# Variants of an antibody against a bacterial cell division inhibitor

The target, a bacterial cell division inhibitor: MDSKLVFIYDGECPFCKHFAELLELKSGLPDISILNARENLPEITSLLNRGYDIDNGAILLKDEEVLHGANAINWICSRIDKPSDSLLKILSIVFFSKKRTNFIFPLLIIARRFALLLKGVSRKLIC

The starting antibody Fv: VH: QVQLQESGPGLVKPSETLSLTCTVSGFSGPLYLDHWVRQAPGKGLEWLGVIYDNGTTYYNTPFTSRLTISVDTSKNQFSLKLSSVTAADTAVYYCARYNFIQGWHWGQGTLVTVSS VL: EIVLTQSPDFQSVTPKEKVTITCRASQSVRRALHWYQQKPDQSPKLLIKHASTLESGIPSRFSGSGSGTDFTLTINSLEAEDAATYYCQQGYTEPLTFGQGTKLEIK

Here is the predicted structure of the unmutated complex.
């Protein structure tokens, strides 16, 4: 209950952006903030230096711990109890299982990279 | 709970090196960036630079040749050295730590006067 | 380097009135624009992050808006304690930069 959560996503990816906005507004998680990686390059640089590349998945900060990629998605989706959005409800069920999330996650990475390619936006935030 | 305190000489002679240390007490967690900011008397805020966890630094353009920021993790301290100072470097110097979750923590500032 | 230009430089305002301060960036900072309050002899204090998000513990009379290059800080009903200098700051890319400041006084 007292845990502060920061979910870091790629704001140029429409899928990632929509999911993050749903988490903030409709998940019912009481102390969640979302942070657009494209607007917070110093933080992204620090996380990359620690081995957490946003190109390989979203990042969740909790209690000064870093969760990355599939682990981040699984953890946060398993904590959503009564979301006020039906898409978020479906996603919370799909990503509740750690095994299922790990199986699906590579497809999410491909989808992000394809969406960015179609928009003409670089996958890498730090040159 | 988290506190930052600047320390160092309040008076520095021209052409010498201004040296300040920021001591962090309390608990901040491991996800942070350390910054130095200054404010000349009656003027606005000026960002000087940042140091990352791997020791990499980024300095504001006018200071790239004169500024060194360093960290001593064992003492929970980070430091500023500004070489070849002039009267234009007279300012209040602030240290600040940005925690990715908890936000900013600022020192109270220390005035450094550059005068003969 | 991204230059931030605030307007006005100075404003004298009657209590309870609405105050508007603007900040214009020389190039897009998306929503990575933050507002600070600084009282004499004090460190800067964050008010608004990411253009419009109110920092915890900041009174609801403060609000922010804008994206890209044009941003606004609004104080809807000015209180005597709001007399201070206000700075915008971009956190989009290094070097981080501040606006020149807006000094706000109470009539």
């Amino acid at each position: 209950m007292d845990s502060k959560l920061v979910f870091i996503y790629d704001g140029e990816c429409p899928f990632c952006k929509h999911f993050a906005e749903l988490l903030e507004l409709k998940s019912g998680l009481p102390d969640i903030s979302i942070l657009n990686a494209r607007e917070n390059l110093p933080e992204i640089t620090s996380l990359l230096n620690r081995g957490y590349d946003i190109d390989n998945g979203a990042i969740l900060l909790k209690d000064e711990e870093v969760l990355h990629g599939a682990n981040a998605i699984n953890w946060i989706c398993s904590r959503i109890d009564k979301p006020s959005d039906s898409l978020l409800k479906i996603l919370s069920i799909v990503f509740f299982s750690k095994k299922r999330t790990n199986f699906i996650f590579p497809l999410l990475i491909i989808a992000r990279r394809f969406a960015l390619l179609l928009k003409g936006v670089s996958r890498k935030l730090i040159c | 709970q988290v506190q930052l305190q600047e320390s160092g000489p309040g008076l520095v002679k021209p052409s010498e090196t201004l040296s300040l240390t920021c001591t962090v007490s309390g608990f901040s967690g491991p996800l942070y960036l350390d910054h130095w900011v200054r404010q000349a008397p009656g003027k606005g805020l000026e960002w000087l630079g940042v140091i990352y966890d791997n020791g990499t630094t980024y300095y504001n353009t006018p200071f790239t040749s004169r500024l060194t920021i360093s960290v001593d993790t064992s003492k929970n301290q980070f430091s500023l050295k500004l070489s070849s100072v002039t009267a234009a470097d007279t300012a209040v110097y602030y240290c600040a730590r940005y925690n990715f979750i908890q936000g900013w923590h600022w020192g109270q500032g220390t005035l450094v006067t550059v005068s003969s | 380097e991204i230059v931030l230009t605030q307007s006005p430089d100075f404003q004298s305002v009657t209590p309870k009135e609405k105050v508007t301060i603007t900040c214009r960036a020389s190039q897009s900072v998306r929503r990575a624009l933050h507002w600070y309050q600084q009282k004499p002899d004090q460190s800067p204090k964050l008010l608004i992050k990411h253009a419009s998000t109110l920092e915890s513990g900041i009174p609801s009379r403060f609000s922010g808006s804008g994206s890209g290059t044009d941003f606004t800080l609004t104080i809807n009903s000015l209180e005597a304690e709001d007399a201070a200098t206000y700075y915008c700051q971009q956190g989009y890319t290094e070097p981080l930069t501040f606006g020149q400041g807006t000094k706000l006084e109470i009539k």

The site includes a helical stretch of the target from L41 to R50, the preceding loop residues R38 to N40, and strand residues such as V6 and L61. Numbering is sequential along each chain and follows no antibody scheme. All structures and binding effects here are computed predictions, not experimental findings.

Each mutant is built on and compared with the reference, the best design so far.

## 1. Heavy-chain L to I at position 31

In CDR-H1, L31 rests against target R50, L61 and V66. Does isoleucine send binding up, down, or leave it flat?

Down, and far down, in the prediction. The mutant cannot be placed on the target with confidence. Isoleucine is similarly hydrophobic but branches nearer the backbone, so shape probably matters here.

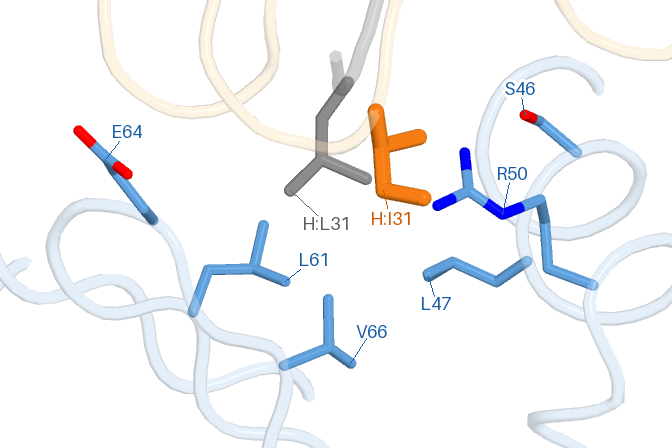
Heavy-chain L to I at position 31, with the old side chain gray, the new one orange, and target residues including R50, L61 and V66 blue. The close-ups each come from a single predicted structure, whose polar contacts are dashed; the text goes by what most predictions agree on, which may be fewer bonds.

## 2. Light-chain Y to L at position 92

Y92, in CDR-L3, only grazes target R38, E39, L41 and P42. In which direction does leucine shift affinity?

Upward: predicted affinity rises, and this mutant becomes the reference. L92 packs against target E39 and forms a backbone-to-backbone hydrogen bond with target L41, while heavy-chain I101 gains contact with target D63. A smaller, nonpolar side chain may let the loop settle closer.

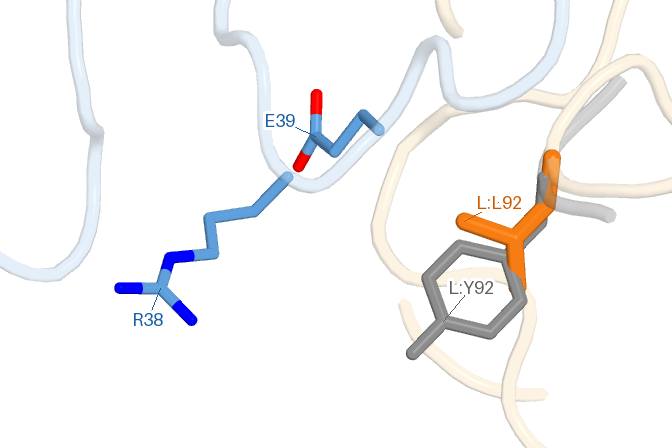
Light-chain Y to L at position 92, beside target R38 and E39.

## 3. Light-chain R to N at position 31

R31, in CDR-L1, lies against target E39 and shares a backbone hydrogen bond with it. What's the verdict on asparagine?

Unfavourable, with weaker predicted binding. N31 keeps these contacts, so they do not explain the drop. Losing a positive charge near the acidic E39 is one possible cause.

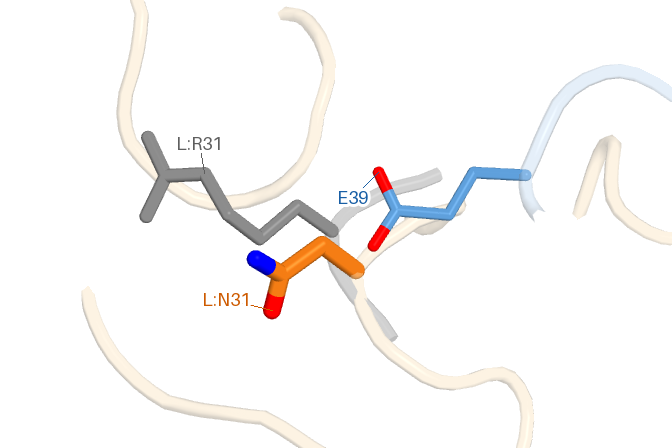
Light-chain R to N at position 31, beside target E39.

## 4. Light-chain H to N at position 50

In the current reference, H50 of CDR-L2 brushes target L35 and N40. Is binding up, down, or flat with asparagine?

Down, as modelled. N50 makes no lasting contact with the target, perhaps because it lacks histidine's reach.

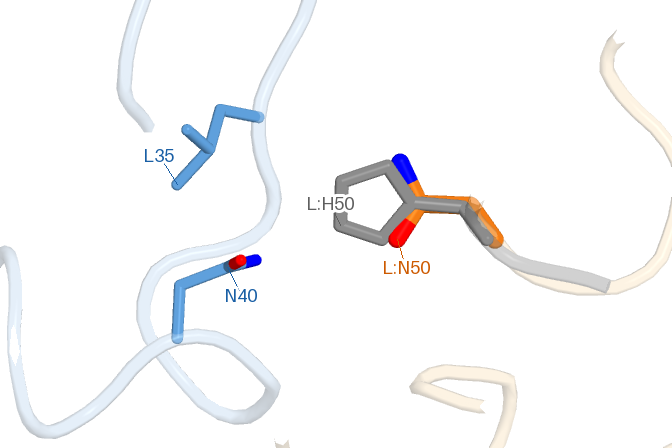
Light-chain H to N at position 50, with target L35 and N40.

## 5. Heavy-chain G to Y at position 29

G29, in CDR-H1, has no consistent contact with the target. Which way does tyrosine move affinity?

Steeply downward in the prediction, and no reliable bound arrangement emerges. The loop may need glycine's backbone freedom, or it may have no room for a ring.

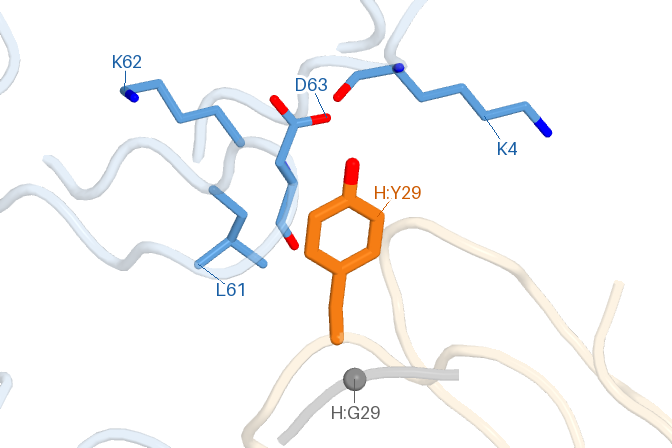
Heavy-chain G to Y at position 29, overlaid on the reference pose with target K4, L61, K62 and D63.

## 6. Light-chain L to H at position 92

L92 touches target E39 and bonds through its backbone to that of target L41. What's the verdict on histidine?

Strongly unfavourable: predicted binding is much weaker, and the mutant's placement is uncertain. A flat, polar ring probably fits this spot less well than leucine does.

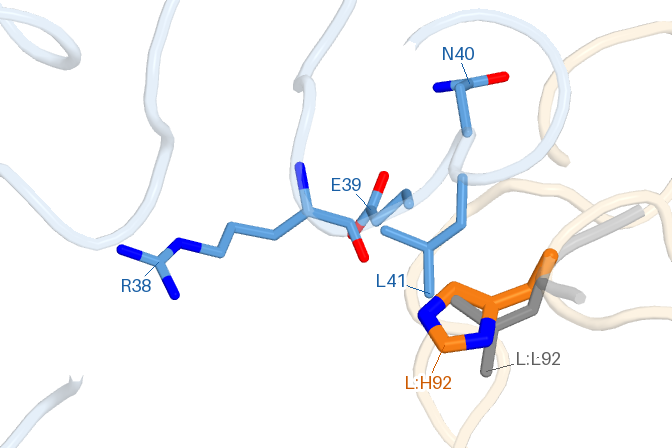
Light-chain L to H at position 92, overlaid on the reference pose with target R38 to L41.

## 7. Light-chain H to F at position 50

H50 makes only glancing contact with target L35 and N40. Up, down, or flat: how does phenylalanine affect binding?

Down by a large predicted margin, with no dependable model of the complex. Histidine hydrogen-bonds to target N40 in the starting design, which phenylalanine's ring cannot do. Together with the asparagine mutant, this suggests that both polarity and shape count.

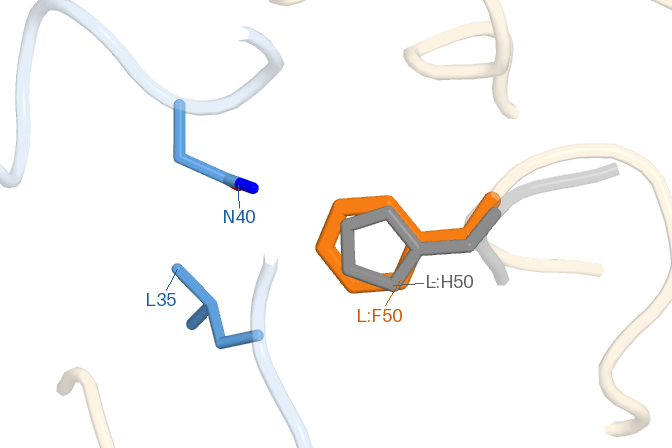
Light-chain H to F at position 50, with target L35 and N40.

## 8. Light-chain L to E at position 92

L92 sits against target E39, its backbone bonded to target L41. In which direction does glutamate shift affinity?

Downward: expected affinity drops sharply, and the model finds no convincing way to dock the mutant. Repulsion from target E39 is plausible, though the tyrosine and histidine results suggest a broader preference for an aliphatic side chain.

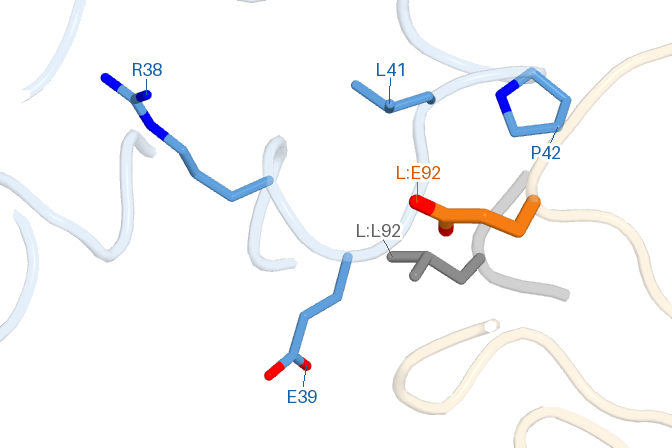
Light-chain L to E at position 92, with target R38, E39, L41 and P42.

## 9. Light-chain A to R at position 32

A32, in CDR-L1, touches target E39. What's the verdict on arginine?

Unfavourable, with far weaker predicted binding and no trustworthy pose. Although target E39 and E43 offer opposite charges nearby, alanine's space is probably too tight for arginine.

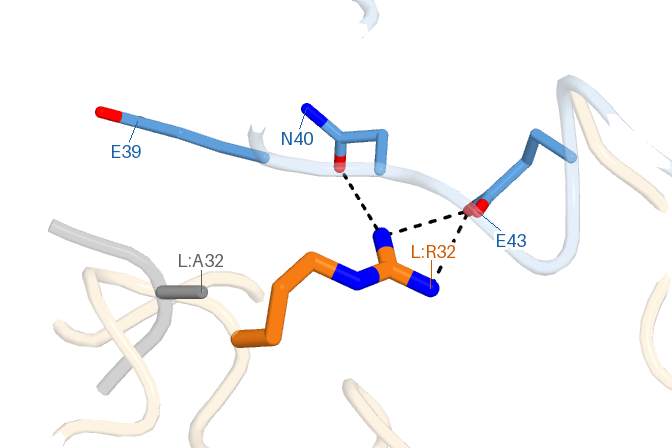
Light-chain A to R at position 32, with target E39, N40 and E43.

## 10. Heavy-chain F to L at position 100

F100, in CDR-H3, nestles among target E43, S46, L47 and L61. Is binding up, down, or flat with leucine?

Far down, as computed. L100 keeps target E43 and L61 but loses S46 and L47. Heavy-chain L31 also parts from target L61 and V66, and light-chain L92 loses its backbone bond to target L41. The larger ring seems to seat the surrounding interface as well as fill its own space.

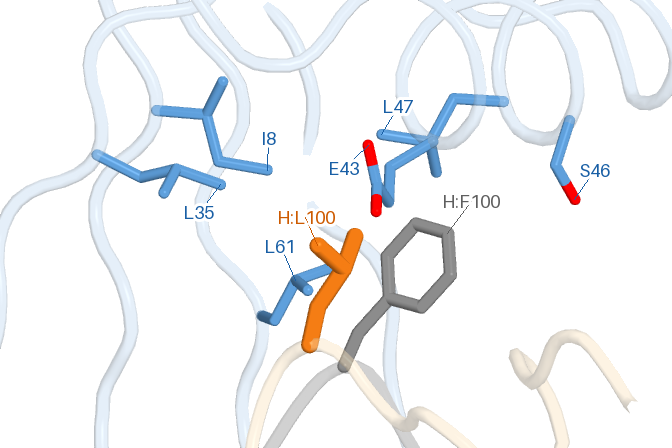
Heavy-chain F to L at position 100, among target residues including E43, S46, L47 and L61.

## 11. Heavy-chain I to F at position 101

I101, also in CDR-H3, contacts target K4, V6, L61 and D63. Which way does phenylalanine move affinity?

Upward: modelled affinity rises, and the substitution joins the reference. F101 keeps target K4, V6 and L61 and trades D63 for K62. Heavy-chain F100 now reaches target I8 and L35, although heavy-chain L31 loses target V66. The neighbouring rings likely cover these hydrophobic strand residues more fully.

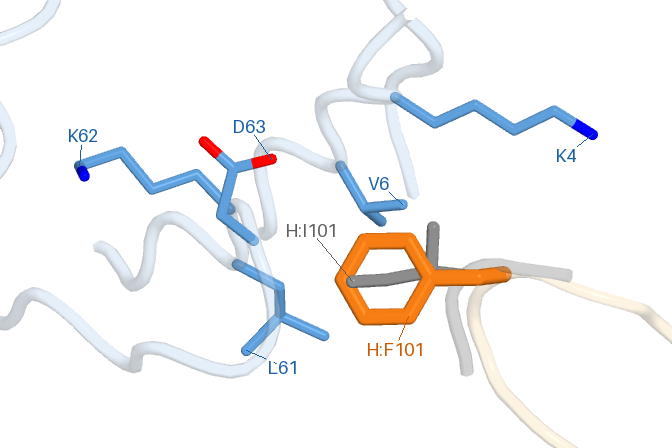
Heavy-chain I to F at position 101, with target K4, V6 and L61 to D63.

## 12. Light-chain E to L at position 94

E94, in CDR-L3, leans on target P42. What's the verdict on leucine?

Favourable: predicted binding improves, making this the new reference. L94 still meets P42, whose nonpolar ring probably suits leucine better than a charged group. Heavy-chain Y52 gains packing against P42 too, and heavy-chain F101 forms a backbone-to-backbone hydrogen bond with target S3.

In exchange, heavy-chain N54 leaves target N49, and light-chain L92 loses its contact with target E39 and its bond to target L41. That bond therefore appears dispensable.

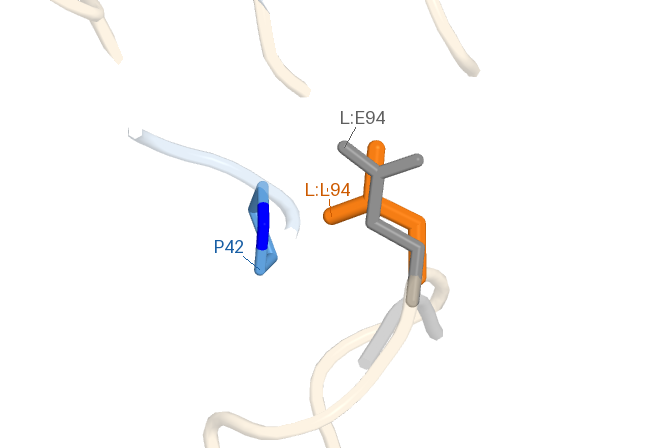
Light-chain E to L at position 94, beside target P42.

## 13. Heavy-chain G to E at position 103

G103, in CDR-H3, just skims target M1. Does glutamate send binding up, down, or leave it flat?

Sharply down in the prediction, despite a new salt bridge to target K4. Heavy-chain F27, N54 and F100 gain contact with target E64, N49 and S46, respectively. However, heavy-chain L31 loses target L47, and heavy-chain Y52 loses its packing and hydrogen bond with target P42. Replacing glycine may reshape the loop and shift the antibody at a cost the salt bridge cannot repay.

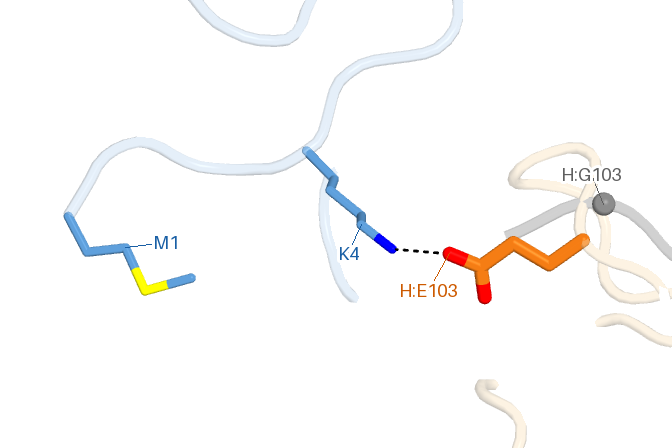
Heavy-chain G to E at position 103, with target M1 and K4.

## 14. Heavy-chain S to A at position 28

S28, in CDR-H1, has no persistent partner on the target. In which direction does alanine shift affinity?

Neither: predicted affinity is about the same, and the reference keeps serine. A28 also stays out of steady contact, which probably explains why so small a change is tolerated.

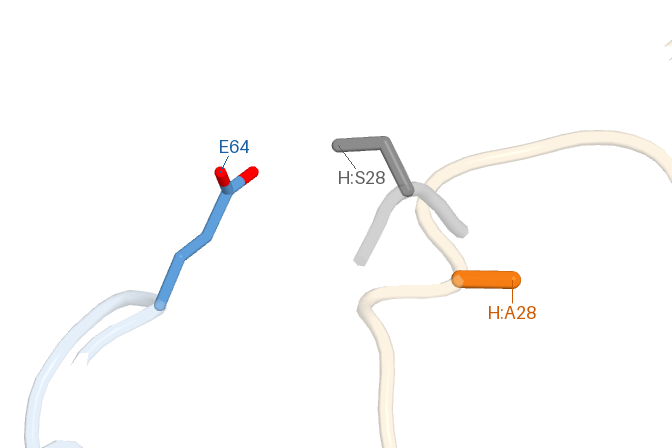
Heavy-chain S to A at position 28, with target E64.

## 15. Light-chain R to G at position 30

R30, in CDR-L1, forms a salt bridge with target E12 and lies against target E39 and the positively charged R38. What's the verdict on glycine?

Neutral. Predicted binding is essentially unchanged, and arginine stays. G30 retains only a faint touch on target E39. Relief from repulsion by R38 may offset the lost salt bridge and packing.

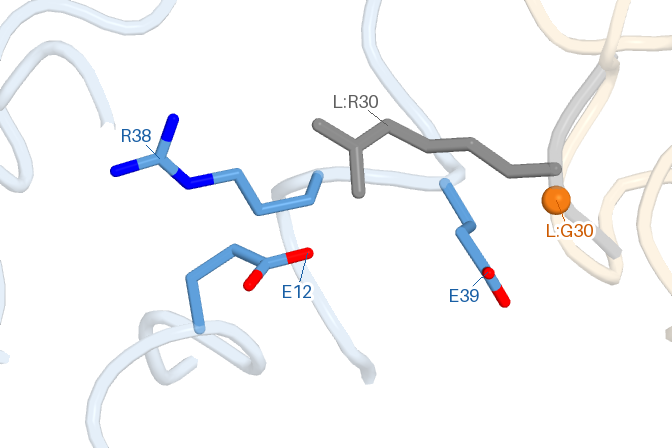
Light-chain R to G at position 30, with target E12, R38 and E39.

## The best design and what the target wants

The best design overall is mutant 12: VH: QVQLQESGPGLVKPSETLSLTCTVSGFSGPLYLDHWVRQAPGKGLEWLGVIYDNGTTYYNTPFTSRLTISVDTSKNQFSLKLSSVTAADTAVYYCARYNFFQGWHWGQGTLVTVSS VL: EIVLTQSPDFQSVTPKEKVTITCRASQSVRRALHWYQQKPDQSPKLLIKHASTLESGIPSRFSGSGSGTDFTLTINSLEAEDAATYYCQQGLTLPLTFGQGTKLEIK

It carries light-chain Y to L at position 92, heavy-chain I to F at position 101, and light-chain E to L at position 94. It is predicted to bind far better than the start, with a confidently modelled interface.

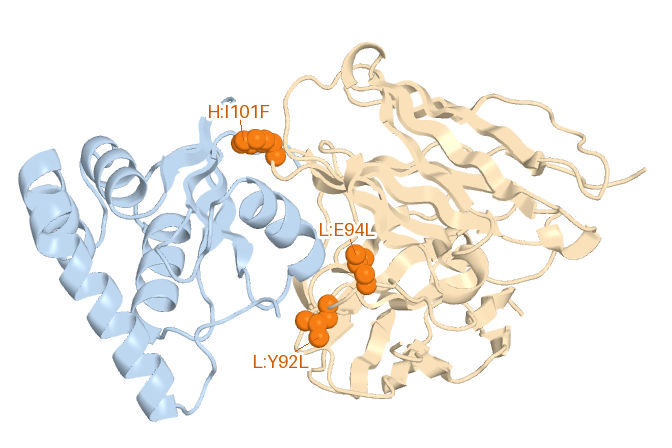
The final complex, with the target pale blue, the antibody pale orange, and side chains that differ from the start as orange spheres.

The predictions favour a hydrophobic centre built by the heavy chain. Phenylalanines at 100 and 101 cover target V6, I8, L35, L47 and L61, with leucine at 31 alongside. Heavy-chain Y52 hydrogen-bonds to the backbone of target P42, and heavy-chain D53 pairs with target R50, though no mutant tests either.

On the light chain, the predictions favour leucines at 92 and 94 against target L41 and P42, arginine at 31 and a small alanine at 32 beside target E39, and histidine at 50 facing target N40. Light-chain position 30 and heavy-chain position 28 tolerate the substitutions tried.

They argue against bulk or charge in place of heavy-chain G29, heavy-chain G103 or light-chain A32, and against polar side chains at light-chain position 92. Even conservative swaps, such as isoleucine at heavy-chain 31 or leucine at heavy-chain 100, carry large predicted costs. At this site, a close nonpolar fit appears to be worth more than an added salt bridge.